User: The surface this minibinder covers is a patch of loops, helical segments and a little strand on an isochorismatase from Pseudomonadota.

Target: MLIRADESALIVIDMQERLVPAMQAPARTIRNTRTLCAGAREMNIPIVMTEQYPKGLGKTVPELQTPDATVLPKMHFSCMEDEGFAAHFRSLDRKQAVIAGMEAHICVVQTAASLIEDGYEVFVVSDATASRTLESEAACIARLSACGAGIVTTEMVVFEWLGRAGTPEFKNLLHLIK

Starting binder: NEELEAEIDRLWDAIFAVLAQLAGNDYAFMRFWAFIGEFAALADQGDDEDNLRRYIRLARDFHNELLRIRDQ

Predicted complex (target, then binder):
């Protein structure tokens, strides 16, 4: 199943100032998530970001500050168990959820599993998700693949959203990213 | 109150500095998530000076707990 710009929403989970430095490959994870956000903005795809207890863990990192994004705090690990998130996400009326963020084996895996259970097509961006250990990242990916989630990379998502080389959107996005 | 709030921020930074050294320690992170629940429940009671001092005590105790876990 291809990711469609008019059917998807981007979820960025807990990419917060105090959490990010503990992850595997934090710079790459931020860079790839920023690329996803730029692509989503270019294609008018809704972006929802979560912050786990931001009073303690801080705000979403500056590199991911995105004017069009909805930012929602939460205490549940699954975003779909947070009533404010669930209501907002359902209101977007999008069939496909593209998921980035952290931690892969806690908030990401639980959110992805909840969304699959609710009937969404779920795509987990493996090079834009992270945990503190490689073992936890691998377990998240293996479990979600077995549950029917699409395991994708950032470039796969962006190219599926764009759909065709040489469009104005393609050119604009190339100009905004490396 | 500004001085107390600044101390809380310093303690958060100190906690995360030790947690970064414990990134592979699942027990430390289970304790961290329990601490988050306790801290959030306390913060719901307001930010007056008595509460800020209780936040500091809770955070300082947890930081010391992390240091003990690291040094085992």
């Amino acid at each position: 199943m291809l990711i469609r710009a008019d059917e998807s929403a981007l979820i960025v989970i807990d990419m917060q100032e105090r959490l990010v430095p503990a992850m595997q490959a934090p710079a790459r994870t931020i860079r790839n998530t920023r690329t996803l956000c730029a692509g989503a903005r270019e294609m008018n795809i809704p972006i929802v970001m979560t912050e786990q207890y931001p009073k303690g863990l801080g705000k979403t990192v500056p590199e991911l500050q995105t004017p069009d994004a909805t930012v929602l705090p939460k205490m549940h690990f699954s975003c779909m168990e947070d009533e404010g998130f669930a209501a907002h996400f359902r209101s977007l009326d999008r069939k496909q959820a593209v998921i980035a963020g952290m931690e892969a084996h806690i908030c990401v895996v639980q959110t992805a599993a909840s969304l699959i259970e609710d009937g969404y097509e779920v795509f987990v961006v493996s090079d834009a998700t992270a945990s503190r250990t490689l073992e936890s990242e691998a377990a998240c990916i293996a479990r979600l693949s077995a549950c029917g989630a699409g395991i994708v990379t950032t470039e796969m998502v962006v190219f599926e959203w764009l759909g065709r080389a040489g469009t104005p959107e393609f050119k604009n996005l190339l100009h905004l990213i490396k | 109150n500004e001085e107390l709030e600044a101390e809380i921020d310093r303690l958060w930074d100190a906690i995360f500095a030790v947690l970064a050294q414990l990134a592979g320690n699942d027990y430390a992170f289970m304790r961290f998530w329990a601490f988050i629940g306790e801290f959030a429940a306390l913060a719901d009671q307001g930010d007056d000076e008595d509460n800020l001092r209780r936040y500091i005590r809770l955070a300082r105790d947890f930081h010391n707990e992390l240091l003990r876990i690291r040094d085992q």

How do they meet?

Advisor: All structures and binding outcomes here are computed predictions, not experimental measurements. The binder's first helix lays Trp12 and Phe16 against target Arg18, which forms a salt bridge with binder Asp13. The following loop reaches target Arg132, and the second helix covers target Tyr53, Leu57 and Phe77.

User: What does the binder swap Phe32→Leu do?

Advisor: It is predicted to improve binding, and this variant becomes the running best. Leucine gives up the ring's contact with target Leu57, which binder Trp33 now touches, while binder Ala23 stops packing against target Arg132. The smaller side chain may let its neighbour settle closer.

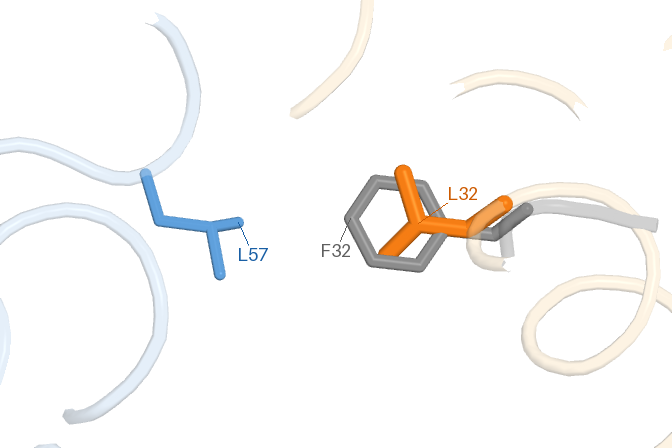
Phe32→Leu, with the old side chain in gray, the new one in orange and target Leu57 in blue. Each close-up shows one of several predicted models, with close polar atoms joined by dashes; a bond that most other predictions lack is treated as absent in the text.

User: And Phe16→Trp with Ala23→Glu?

Advisor: The pair is predicted to be severely damaging. Phe16 normally rests on target Arg18 and Leu57, and the Ala23 backbone hydrogen-bonds to target Arg132. The variant cannot be placed reliably on the target, and neither swap can be blamed alone.

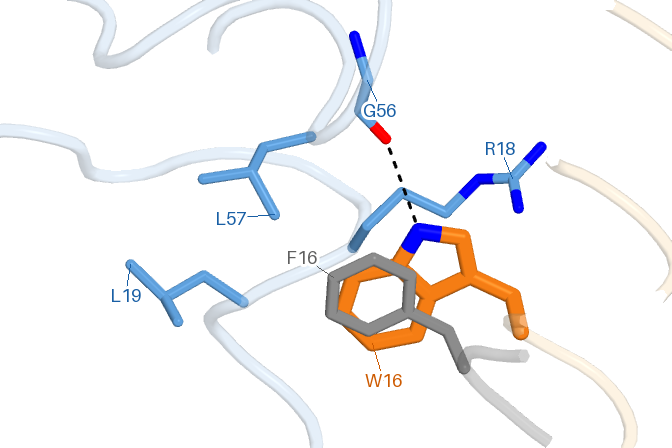
Phe16→Trp beside target Arg18, Leu19, Gly56 and Leu57.

User: What about Phe16→Asp?

Advisor: The predicted effect is strongly negative, leaving the binding mode uncertain. A plausible reason is the cost of burying a charge beside the hydrophobic target Leu57, even with Arg18 nearby.

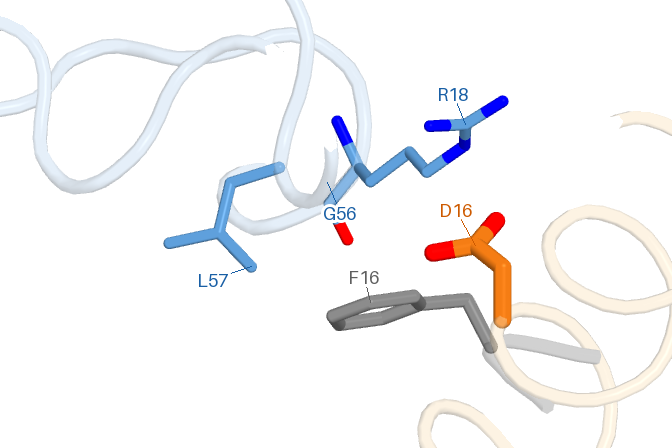
Phe16→Asp laid onto the earlier design's pose, with target Arg18, Gly56 and Leu57.

User: How does Trp12→Thr fare?

Advisor: It is expected to reduce affinity sharply. The indole spans target Arg18, Tyr53 and Gly56, whereas with threonine no dependable arrangement emerges. A short polar side chain probably cannot cover that surface.

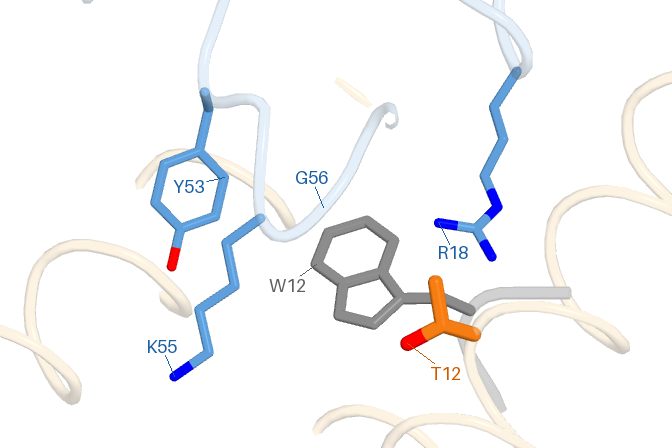
Trp12→Thr near target Arg18, Tyr53, Lys55 and Gly56.

User: Does Ala23→Arg change things?

Advisor: It is predicted to be neutral, so alanine stays. Arginine keeps the backbone hydrogen bond to target Arg132, adds others to the backbone of target Ala22 and Met23, and leans on Ala22. The cost of ordering a flexible side chain may offset these gains.

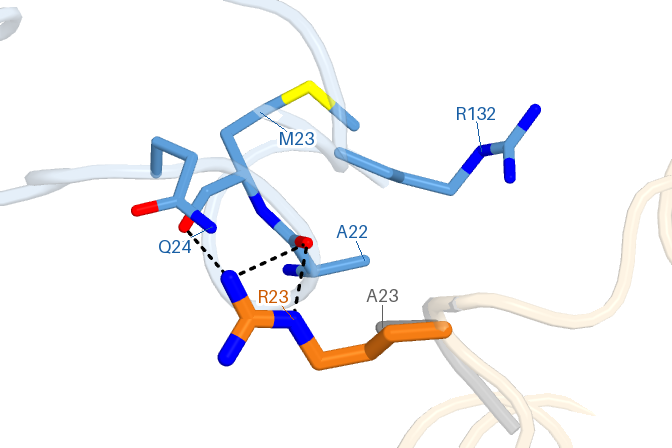
Ala23→Arg with target Ala22, Met23, Gln24 and Arg132.

User: What happens with Phe29→Trp?

Advisor: This swap is predicted to be advantageous and joins the running best. Phenylalanine touches only Arg132 on the target, while tryptophan also reaches Leu19 and Ala22. Binder Ala23 regains its packing against Arg132 too. The larger ring seems to fill nonpolar space left open before.

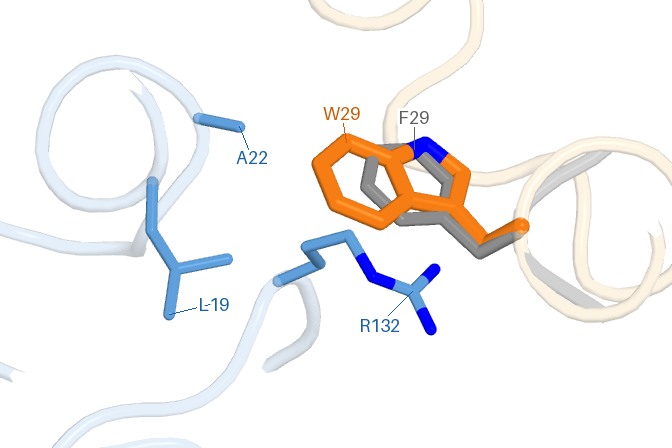
Phe29→Trp among target Leu19, Ala22 and Arg132.

User: And Trp29→Tyr together with Phe39→Trp?

Advisor: That variant is predicted to impair binding. Tyr29 keeps target Arg132 but loses Leu19 and Ala22, while position 39 lies against target Tyr53 with either ring. Binder Trp12 and Ala23 also lose their packing against target Tyr53 and Arg132, respectively. Reduced coverage at 29 is a plausible cause, though the swaps are not separated.

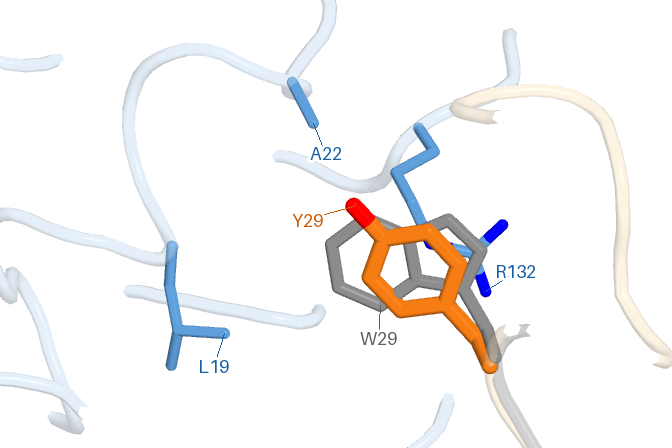
Trp29→Tyr among target Leu19, Ala22 and Arg132.

User: What of Trp12→Phe?

Advisor: It is predicted to be tolerated, with no clear gain, so tryptophan remains. Phenylalanine lets go of target Tyr53 but still covers Arg18 and Gly56. Set beside the threonine result, this suggests that an aromatic face is what matters here.

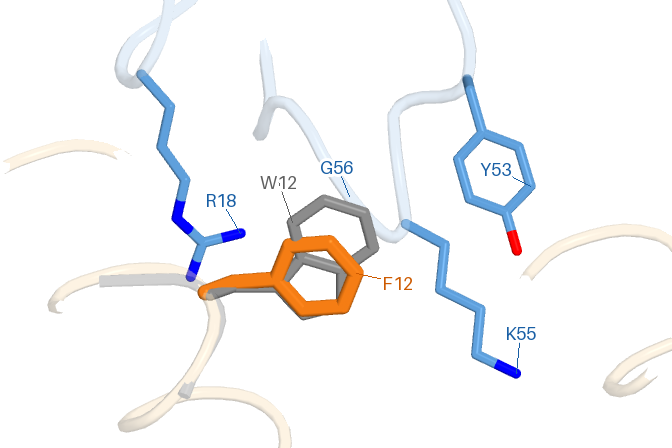
Trp12→Phe near target Arg18, Tyr53, Lys55 and Gly56.

User: How about Phe16→Ile?

Advisor: The predicted effect is negative. Isoleucine holds on to target Arg18 but loses Leu57. Its branched shape may fit this spot on the helix poorly, despite being hydrophobic.

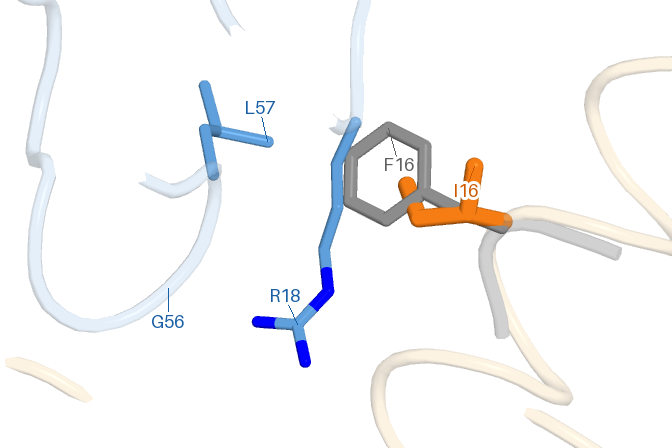
Phe16→Ile beside target Arg18, Gly56 and Leu57.

User: What does Ala43→Gln do?

Advisor: Affinity is expected to stay about the same, and the swap is not kept. Alanine only grazes target Lys55, whereas glutamine lies against it and hydrogen-bonds to target Tyr53. That bond may merely replace one with water.

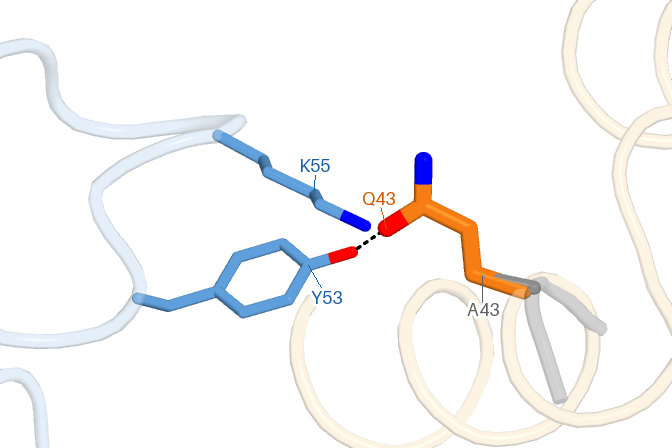
Ala43→Gln with target Tyr53 and Lys55.

User: And Tyr55→Gln, in the binder's third helix?

Advisor: It is predicted to be beneficial and is carried forward. The tyrosine has no consistent contact with the target, and glutamine just brushes target Lys55, so the contacts do not explain the gain.

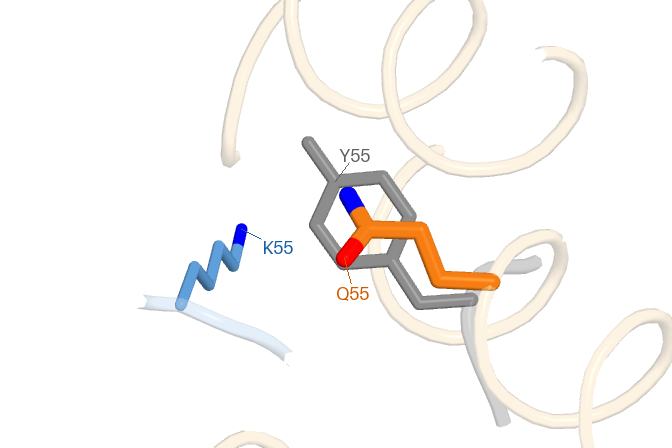
Binder Tyr55→Gln near target Lys55.

User: How does Ile36→Gly compare?

Advisor: It is predicted to be deleterious. Isoleucine sits against target Tyr53 and Leu57, while glycine scarcely reaches target Tyr53 and Met75. Removing the side chain probably leaves a hydrophobic gap and may loosen the second helix.

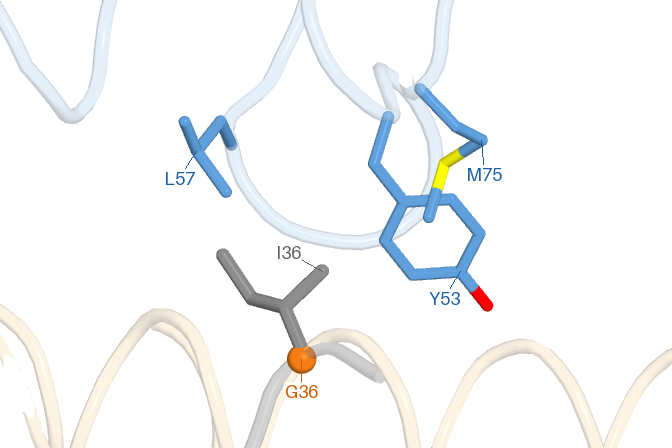
Ile36→Gly facing target Tyr53, Leu57 and Met75.

User: What about Ala40→Leu?

Advisor: This variant is expected to reduce affinity. Leucine keeps target Tyr53 and adds Met75, but binder Trp33 comes away from target Leu57. The extra bulk may shift the helix, trading a local contact for a poorer fit elsewhere.

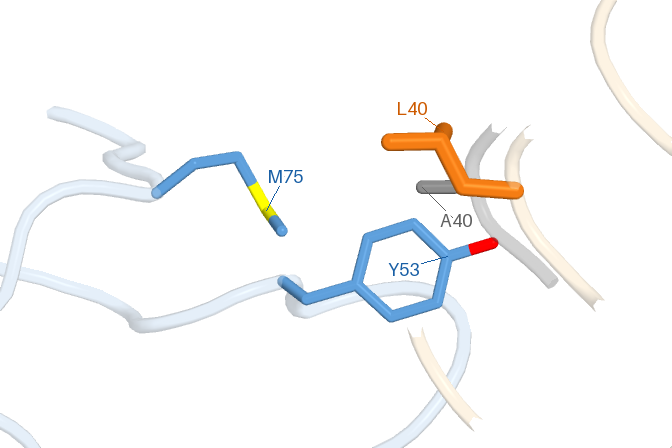
Ala40→Leu facing target Tyr53 and Met75.

User: What does Ala23→Arg do on the present running best?

Advisor: Again it is predicted to be neutral, and alanine stays. Arginine hydrogen-bonds to the backbone of target Ala22, Met23 and now Arg132, and keeps its own backbone bond. Its packing moves from Arg132 to Ala22. Extra polar contacts here apparently bring little net benefit.

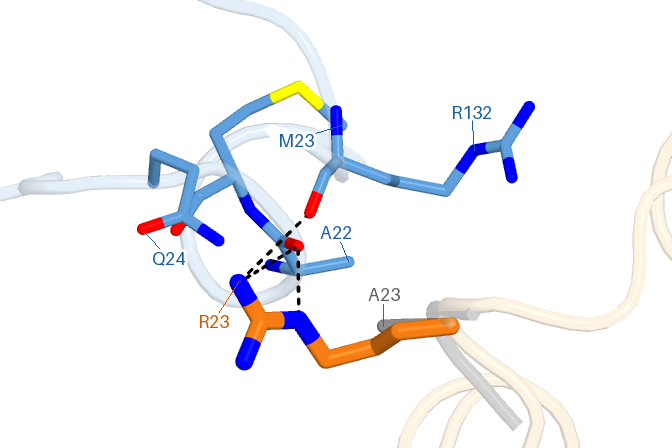
Ala23→Arg beside target Ala22, Met23, Gln24 and Arg132.

User: And Trp33→Tyr?

Advisor: The predicted effect is positive, making this the running best. Tyrosine retains target Phe77 while giving up Gln52 and Leu57, and binder Ile36 gains target Met75. Perhaps the smaller ring lets the helix seat more comfortably.

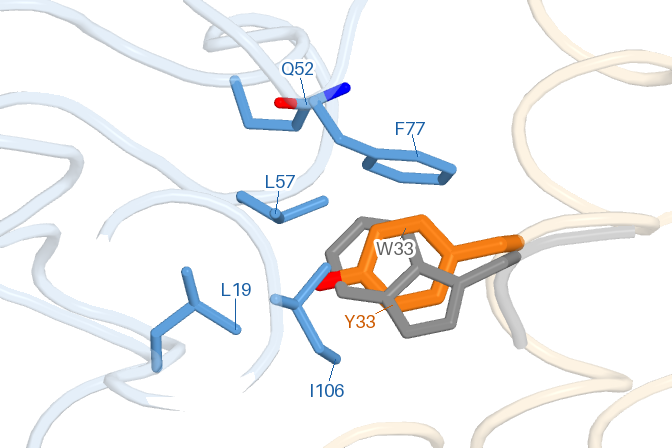
Trp33→Tyr amid target Leu19, Gln52, Leu57, Phe77 and Ile106.

User: What happens with Phe16→Ala plus Ala17→Arg?

Advisor: Together they are expected to enhance affinity, and both are kept. Ala16 still touches target Arg18 but not Leu57, and Arg17 has no lasting target contact. Binder Leu32 takes up Leu57, while binder Ala20 and Ala23 meet target Ala22. A small, helix-friendly residue at 16 might allow a repacking that isoleucine or aspartate does not, but the credit cannot be divided between the swaps.

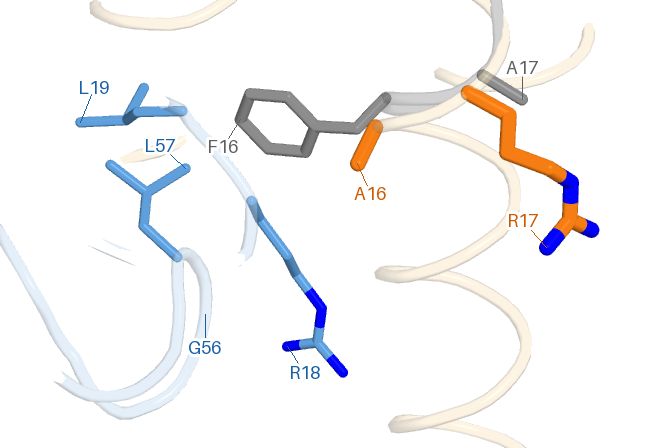
Phe16→Ala and Ala17→Arg with target Arg18, Leu19, Gly56 and Leu57.

User: Which design comes out best overall?

Advisor: The one carrying Phe16→Ala, Ala17→Arg, Phe29→Trp, Phe32→Leu, Trp33→Tyr and Tyr55→Gln. It is predicted to bind far better than the start, with a confidently modelled interface.

Final binder: NEELEAEIDRLWDAIARVLAQLAGNDYAWMRLYAFIGEFAALADQGDDEDNLRRQIRLARDFHNELLRIRDQ

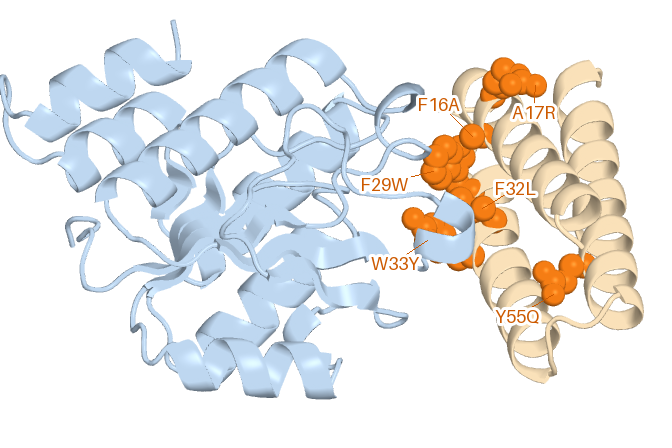
The final complex, with the target pale blue, the binder pale orange and side chains that differ from the start as orange spheres.

User: So what does this target want from a binder?

Advisor: On the binder's first helix, the predictions favor an aromatic residue at 12 over target Arg18 and Gly56. That arginine also takes a salt bridge from binder Asp13 and a backbone hydrogen bond from Asp9. At 16, phenylalanine does better than isoleucine, and alanine paired with Arg17 better still. Target Arg132 meets the binder's Ala23 backbone and Asp26, though none of these aspartates is varied.

On the second helix, they favor tryptophan at 29 to span target Leu19, Ala22 and Arg132, leucine at 32 by target Leu57, and tyrosine at 33 against target Phe77. Binder Ile36, Phe39 and a small Ala40 cover target Tyr53. Glutamine is preferred at binder position 55, for unclear reasons.

They disfavor threonine at 12, aspartate at 16, glycine at 36 and leucine at 40, as well as Trp16 with Glu23 and Tyr29 with Trp39. Added hydrogen bonds at 23 or 43 leave predicted affinity about level, so well-fitted packing appears to matter more.